A binder at this site had to cover a patch of nonpolar side chains while accommodating the histidine, glutamines and charged residues lying among and around them, on a surface made of both helices and loops. The target was the HTH crp-type domain of the transcriptional regulator ArcR from Staphylococcus aureus, and the binder was a nanobody (VHH). All structures and effects on binding were computed, not measured.

Target sequence: KFAKDRIIKLICHLCQTVGYDQDEFYEIKQFLTIQLMSDMAGISRETAGHIIHELKDEKLVVKDHKNWLVSKHL

Starting nanobody: QWQLVESGGGLVQAGGSLRLSCTASGFTGNIYFIGWYRQTAGNEREWVALITARGTIHYADSVKGRFTISRDNAKNTVYLQMNSLKPEDTAVYYCTAELVSSSPSGYARYWGQGTPVTVSS

Predicted structure:
């Protein structure tokens, strides 16, 4: 649970600092990869990948090409 | 106090080159990455490049093959070598850093003042 909370806090921070407000969601353009998220959250890439899969299943994040679309309900 | 200072901007003809510098002061080993954004009038800032604390480098598609980011740890300086410049690269270029913070998120984003680059045809 700590690992998932850390990823969520990271994504929210990026939305607020460099995200594009698209009315119903935030868009984080290009730079964000699973590897970068894992490094910033201090967890393994495998763990970060599993967490992102959970968030996708919950419809809270979507990867669109190189961009991330993030629900404002995250 | 953390400070990022950009330099190296200016006027250059299309096809030319410029090297931007971003010198950091007050930084410790708690930096996640340093990078560059750029902004044209009336538009949102656009990510250009970043280099992580581990040395991993990422570029926006629009600049791959033309721009190179590098770091000189002895000088606390990150460089952006911009080659084959196009009029579309005209923007104010901002250095940025992402750091570990005591803020509620645990992260803090810092920005430099910006250095203008104009590419004429």
């Amino acid at each position: 649970k700590f690992a998932k909370d850390r990823i969520i806090k990271l994504i929210c921070h990026l939305c607020q600092t460099v995200g594009y407000d698209q009315d119903e969601f935030y868009e984080i353009k290009q730079f964000l990869t699973i590897q970068l998220m894992s490094d910033m959250a201090g967890i393994s890439r495998e763990t970060a990948g599993h967490i992102i899969h959970e968030l996708k299943d919950e419809k809270l994040v979507v990867k669109d090409h190189k961009n991330w679309l993030v629900s404002k309900h995250l | 106090q953390w400070q990022l200072v950009e330099s190296g901007g200016g006027l250059v003809q299309a096809g030319g080159s410029l090297r931007l510098s971003c010198t950091a002061s007050g930084f410790t080993g708690n930096i996640y990455f340093i990078g560059w954004y750029r902004q044209t009038a009336g538009n949102e800032r656009e990510w250009v490049a970043l280099i992580t604390a581990r040395g991993t480098i990422h570029y926006a598609d629009s600049v791959k093959g033309r721009f190179t980011i590098s770091r000189d740890n002895a000088k606390n300086t990150v460089y952006l070598q911009m080659n084959s410049l196009k009029p579309e690269d005209t923007a104010v270029y901002y250095c940025t850093a992402e750091l570990v913070s005591s803020s509620p998120s645990g992260y803090a984003r810092y920005w430099g003042q910006g250095t203008p680059v104009t590419v004429s045809s």

Numbering ran sequentially along each chain rather than by an antibody scheme. In the starting model, the nanobody's CDR1 and CDR3 loops converged on target Met40, CDR2 reached target Phe31 and Asp39, and the framework lay against target Val18, Tyr20, Gln30, Phe31 and Lys66. Every mutation was in the nanobody, and each variant was built from and compared with the best design so far.

The first variant, p.Thr52Val, changed a CDR2 residue that only grazed target Leu36. It ranked far worse than the start, and no reliable complex was modelled. Valine is about the size of threonine but has a methyl in place of the hydroxyl, so that hydroxyl may have supported the loop or suited a solvated position. The faint target contact did not explain the loss.

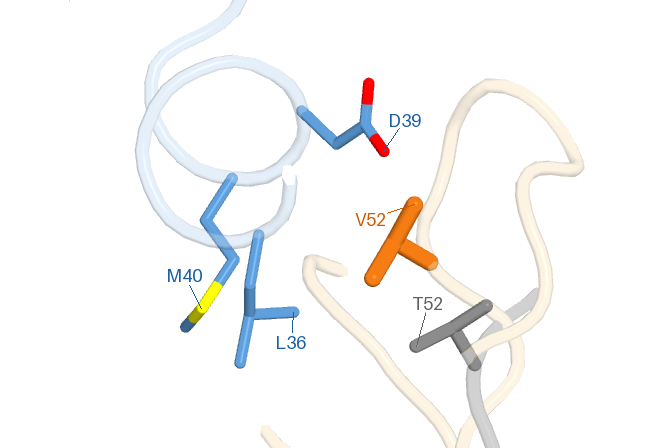
The p.Thr52Val site, with the old side chain in gray, the new one in orange, and target Leu36, Asp39 and Met40 in blue. Throughout, dashed lines are the polar contacts of just the one model drawn; a bond that most other predictions lack is treated as absent in the text.

In CDR3, p.Leu99Ala shortened a side chain that had no consistent contact with the target. The mutation was predicted to be helpful and was carried forward. Ala99 had no consistent contact either, so any benefit was probably indirect, perhaps through the conformation of the loop.

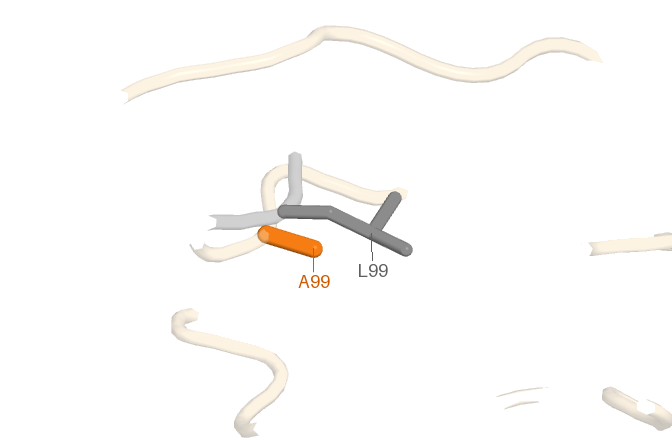
The p.Leu99Ala site, with no target residue near enough to be drawn.

The neighboring Glu98 hydrogen-bonded to target His13 and rested against both His13 and Met40; p.Glu98Gln turned its carboxylate into an amide. This variant was a far poorer predicted binder and could not be placed on the target with confidence. Because glutamine preserves length and can still form hydrogen bonds, the result suggested a need for the charged acceptor itself.

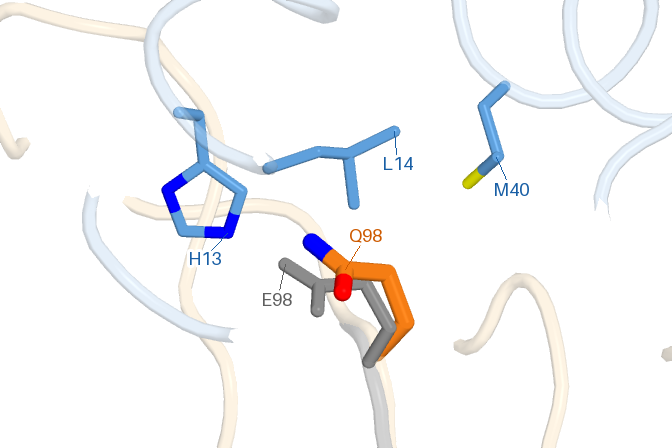
Mutation p.Glu98Gln beside target His13, Leu14 and Met40.

With p.Tyr107Gly, CDR3 gave up a ring that lay against target Leu10, His13 and Met40, at a residue that also hydrogen-bonded to the Met40 backbone. The change was computed to be strongly unfavorable, leaving no dependable binding orientation. Glycine probably left this helical surface uncovered and loosened the loop.

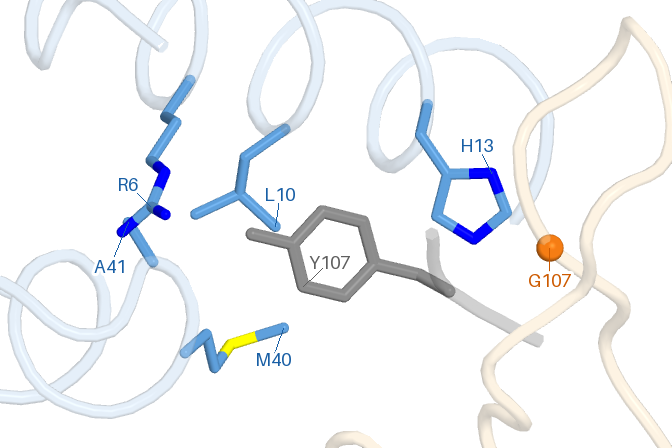
Mutation p.Tyr107Gly with target Arg6, Leu10, His13, Met40 and Ala41.

Arg54 in CDR2 formed a salt bridge with target Asp39, and p.Arg54Glu reversed its charge. The mutation was predicted to be harmless, ranking about level with the best design so far, and was not adopted. Glu54 sat near the likewise negative Asp39, so the contacts did not explain the tolerance, although exposure to water can soften such repulsion.

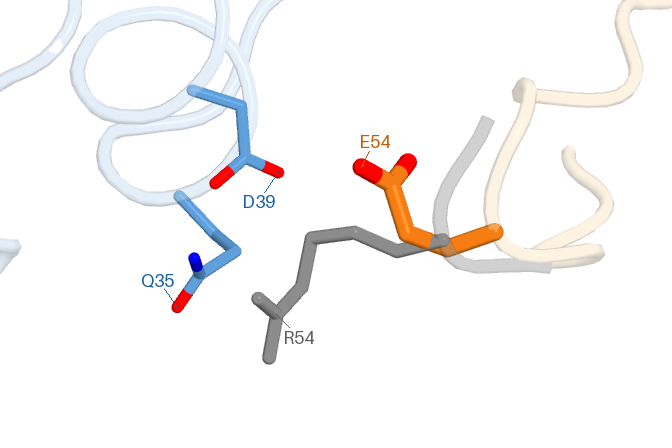
Mutation p.Arg54Glu opposite target Gln35 and Asp39.

The variant p.Glu98Tyr put an aromatic ring in place of the CDR3 glutamate that bonded to target His13 and touched Met40. It ranked far worse, and its placement on the target was uncertain. Tyrosine offers a hydroxyl, but it is neutral and much bulkier, and probably could not reproduce the carboxylate's interaction.

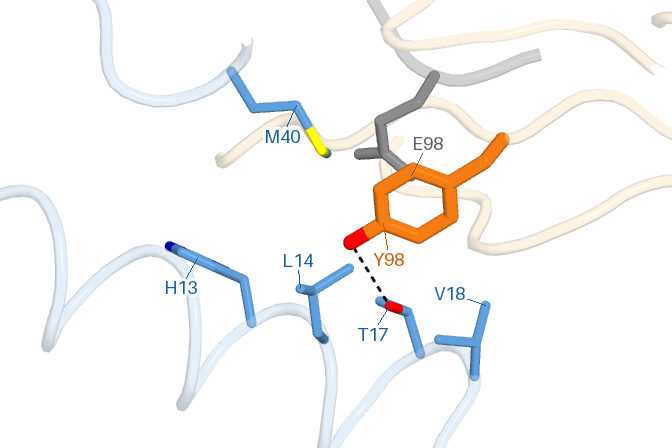
Mutation p.Glu98Tyr among target His13, Leu14, Thr17, Val18 and Met40.

At the same position, p.Glu98Asp kept the negative charge facing target His13 while shortening the side chain by one methylene. This was expected to hurt greatly, and no trustworthy complex emerged. Taken with the glutamine result, it implied that both charge and reach mattered: aspartate may have fallen short of the histidine and offered less surface to target Met40.

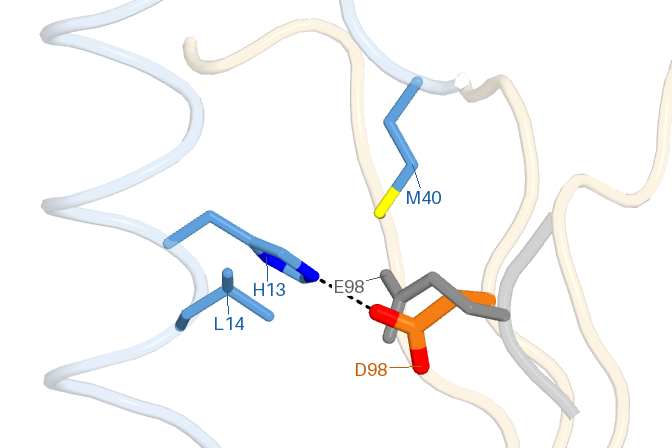
Mutation p.Glu98Asp beside target His13, Leu14 and Met40.

The mutation p.Tyr107Trp enlarged the CDR3 ring that rested on target Leu10, His13 and Met40. The variant ranked far better and became the best design so far. Trp107 preserved those contacts and the hydrogen bond to the Met40 backbone, and extended to target Arg6 and Lys9. The broader indole likely covered more of the helix, including the aliphatic stems of these basic residues, while its NH could serve as a donor like the tyrosine hydroxyl. Shifts elsewhere may have contributed: nanobody Phe33, Tyr37 and Leu50 engaged target Gln30, although nanobody Asp61 stopped packing against target Lys66.

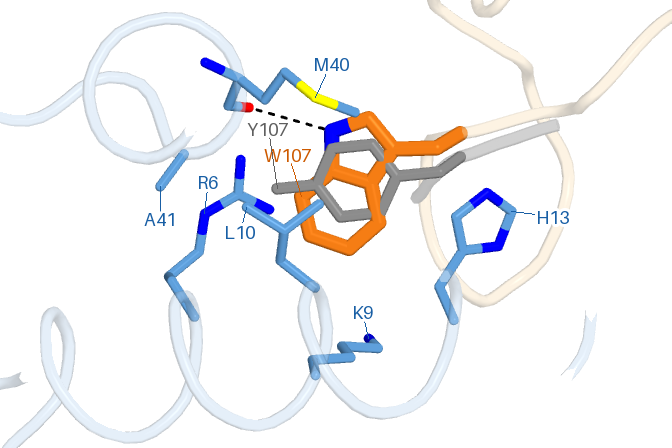
Mutation p.Tyr107Trp with target Arg6, Lys9, Leu10, His13, Met40 and Ala41.

In this background, p.Glu98Arg replaced the acidic partner of target His13 with a long, positive side chain. It was predicted to be very harmful, and the binding orientation could not be resolved. Arginine donates hydrogen bonds where glutamate accepts them, so the result again fitted a requirement for a well-positioned carboxylate.

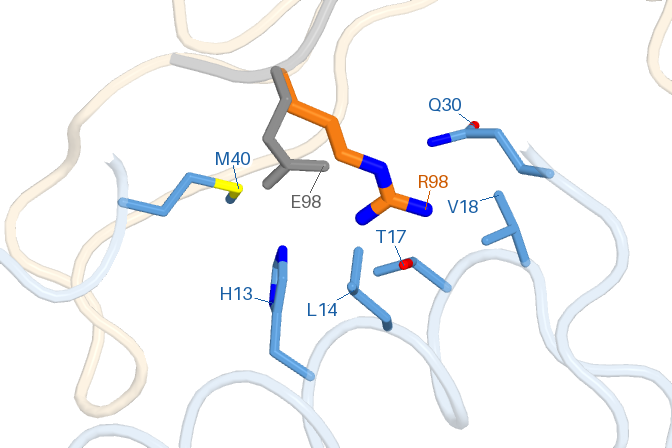
Mutation p.Glu98Arg laid onto the earlier design's pose, with target His13, Leu14, Thr17, Val18, Gln30 and Met40.

Nanobody Trp107 spanned the target helix from Arg6 to His13 and also met Met40; p.Trp107Lys substituted a flexible, charged chain. The result was a far poorer predicted binder with no convincing fit. Lysine lacks the flat face shared by tyrosine and tryptophan, and its charge may have been repelled by target Arg6 and Lys9.

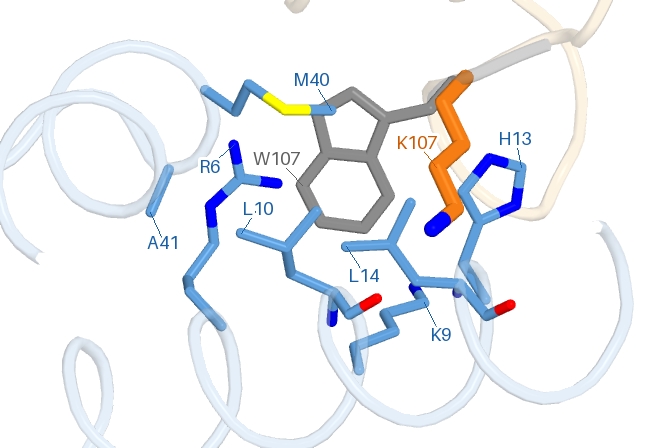
Mutation p.Trp107Lys laid onto the earlier design's pose, with target residues including Arg6, Lys9, Leu10, His13 and Met40.

The reversal p.Arg54Glu was then applied to the Trp107 design, where Arg54 lay against target Gln35 and Asp39 as well as forming the salt bridge. Here it was computed to be strongly unfavorable. Glu54 again faced the negative Asp39, but now nanobody Phe33 also lost target Met40, and nanobody Thr56 lost target Phe31. The arginine had apparently become more closely integrated into the interface, so tolerance in one background did not transfer to the next.

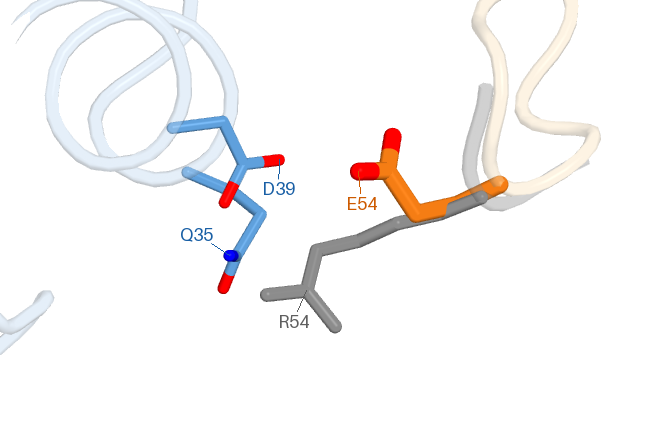
Mutation p.Arg54Glu shown with target Gln35 and Asp39.

Also in CDR2, p.Leu50His placed a polar ring where leucine touched target Gln30. This variant ranked far worse. His50 contacted target Phe31 instead, nanobody Phe33 and Tyr37 parted from target Gln30, and nanobody Thr56 left target Phe31. The rigid imidazole may have fitted less well than leucine, or been costly to remove from water without a hydrogen-bond partner.

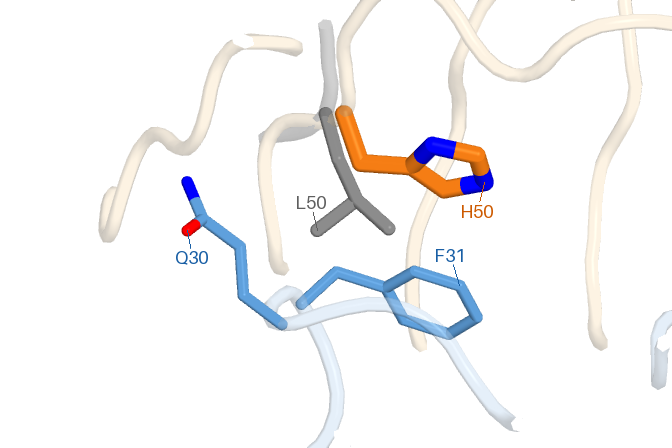
Mutation p.Leu50His next to target Gln30 and Phe31.

Ser105 in CDR3 only brushed target Arg6 and His13, and p.Ser105Gly removed its side chain. The mutation was predicted to be harmful. Gly105 formed a backbone hydrogen bond to target Arg6, while nanobody Trp47 reached target Lys29 and the backbone of nanobody Tyr59 bonded to target Gln30. However, nanobody Phe33, Tyr37 and Leu50 all released Gln30. That rearrangement, or added loop flexibility, may have outweighed the new bonds.

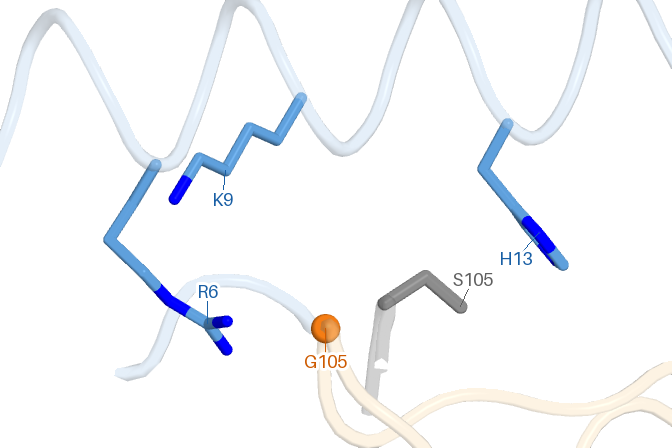
Mutation p.Ser105Gly near target Arg6, Lys9 and His13.

With p.Arg54Asn, a short neutral amide replaced the CDR2 arginine that met target Gln35 and paired with Asp39. The variant ranked worse. Asn54 made no lasting contact with the target, presumably lacking both reach and charge. The penalty was smaller than for glutamate in this background, consistent with losing an attraction without adding a repulsion.

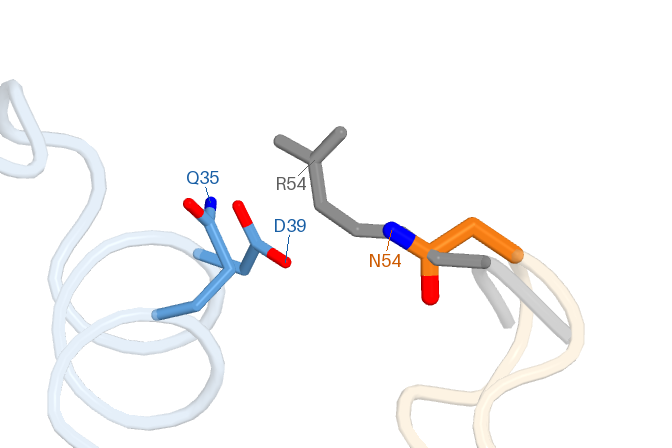
Mutation p.Arg54Asn opposite target Gln35 and Asp39.

The variant p.Arg54Lys exchanged the guanidinium at target Gln35 and Asp39 for an amine of the same charge. It was a poorer predicted binder. Lys54 kept the salt bridge and packing with Asp39 but missed Gln35. Nanobody Asp61 gained contacts with target Gln30 and Lys66, while nanobody Phe33, Tyr37 and Leu50 lost Gln30. Charge alone seemed insufficient, and arginine's longer, flatter end may have fitted this helix better.

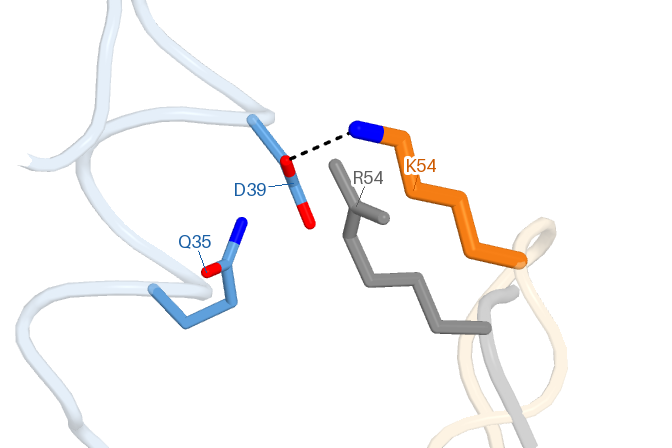
Mutation p.Arg54Lys with target Gln35 and Asp39.

In CDR3, p.Ala108Tyr added a large ring at a position that had only glancing contact with target His13. It was expected to hurt substantially. Tyr108 found no stable partner on the target, and contacts elsewhere shifted: nanobody Trp47 gained target Tyr20 and Lys29, and nanobody Tyr59 gained target Gln30, whereas nanobody Phe33 and Tyr37 lost Gln30 and nanobody Glu44 lost Tyr20. The extra bulk probably disturbed how the nanobody sat without adding useful packing.

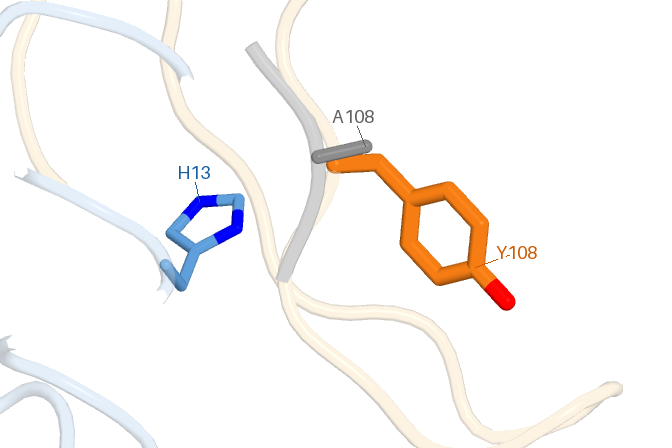
Mutation p.Ala108Tyr near target His13.

Arg109 in CDR3 leaned on target Thr17 and hydrogen-bonded to target Gln30; p.Arg109Gly removed that side chain. The change was computed to be favorable and was kept. Gly109 made only marginal contact with target His13, and nanobody Phe33, Tyr37 and Leu50 left target Gln30. Phe33 now packed against target Leu14 and Val18, and Tyr37 hydrogen-bonded to the Val18 backbone. Removing the arginine may have let these aromatic residues settle against the nonpolar helix face, a gain absent from the earlier variants that gave up the same Gln30 contacts.

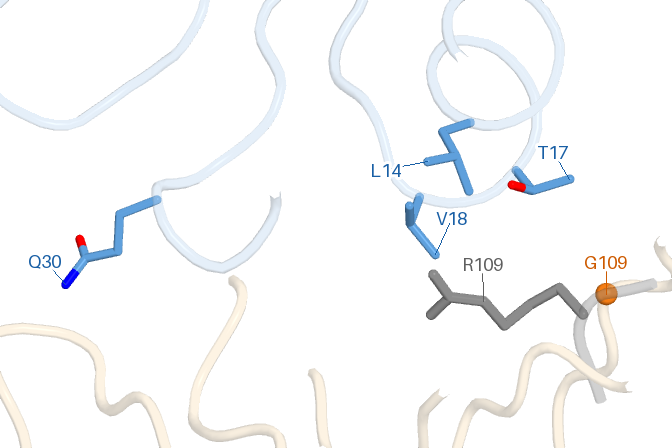
Mutation p.Arg109Gly with target Leu14, Thr17, Val18 and Gln30.

The best design overall was p.Leu99Ala + p.Tyr107Trp + p.Arg109Gly. It ranked far better than the start, and its interface was predicted with confidence.

Final nanobody: QWQLVESGGGLVQAGGSLRLSCTASGFTGNIYFIGWYRQTAGNEREWVALITARGTIHYADSVKGRFTISRDNAKNTVYLQMNSLKPEDTAVYYCTAEAVSSSPSGWAGYWGQGTPVTVSS

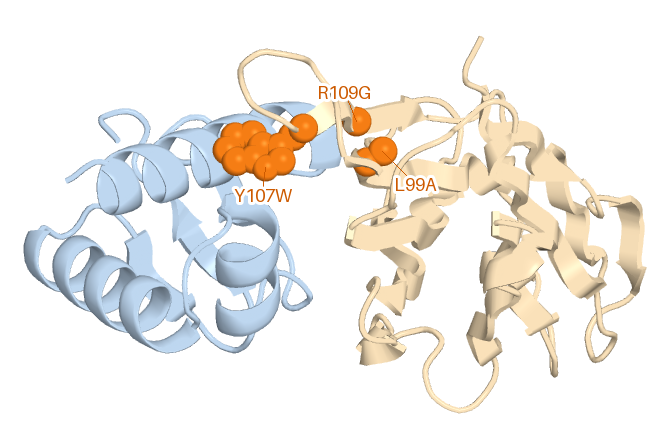
The whole final complex, with the target in pale blue, the nanobody in pale orange and the side chains that differ from the start as orange spheres.

The predictions favored a binder anchored around target His13 and Met40, with glutamate at nanobody position 98 and a broad aromatic hydrogen-bond donor, preferably tryptophan, at 107. In CDR2 they favored leucine at 50 by target Phe31, threonine at 52 by target Leu36 and, once Trp107 was present, arginine at 54 against target Gln35 and Asp39. Small residues were preferred at CDR3 positions 99, 108 and 109, and serine over glycine at 105. Nanobody Tyr32, Phe33, Tyr37, Trp47 and Trp111 supplied further aromatic packing in the model, though none was varied. The predictions argued against altering the charge or length of Glu98, removing the ring at 107, putting histidine at 50 or valine at 52, adding bulk at 108, and facing target Asp39 with an acid in the Trp107 background.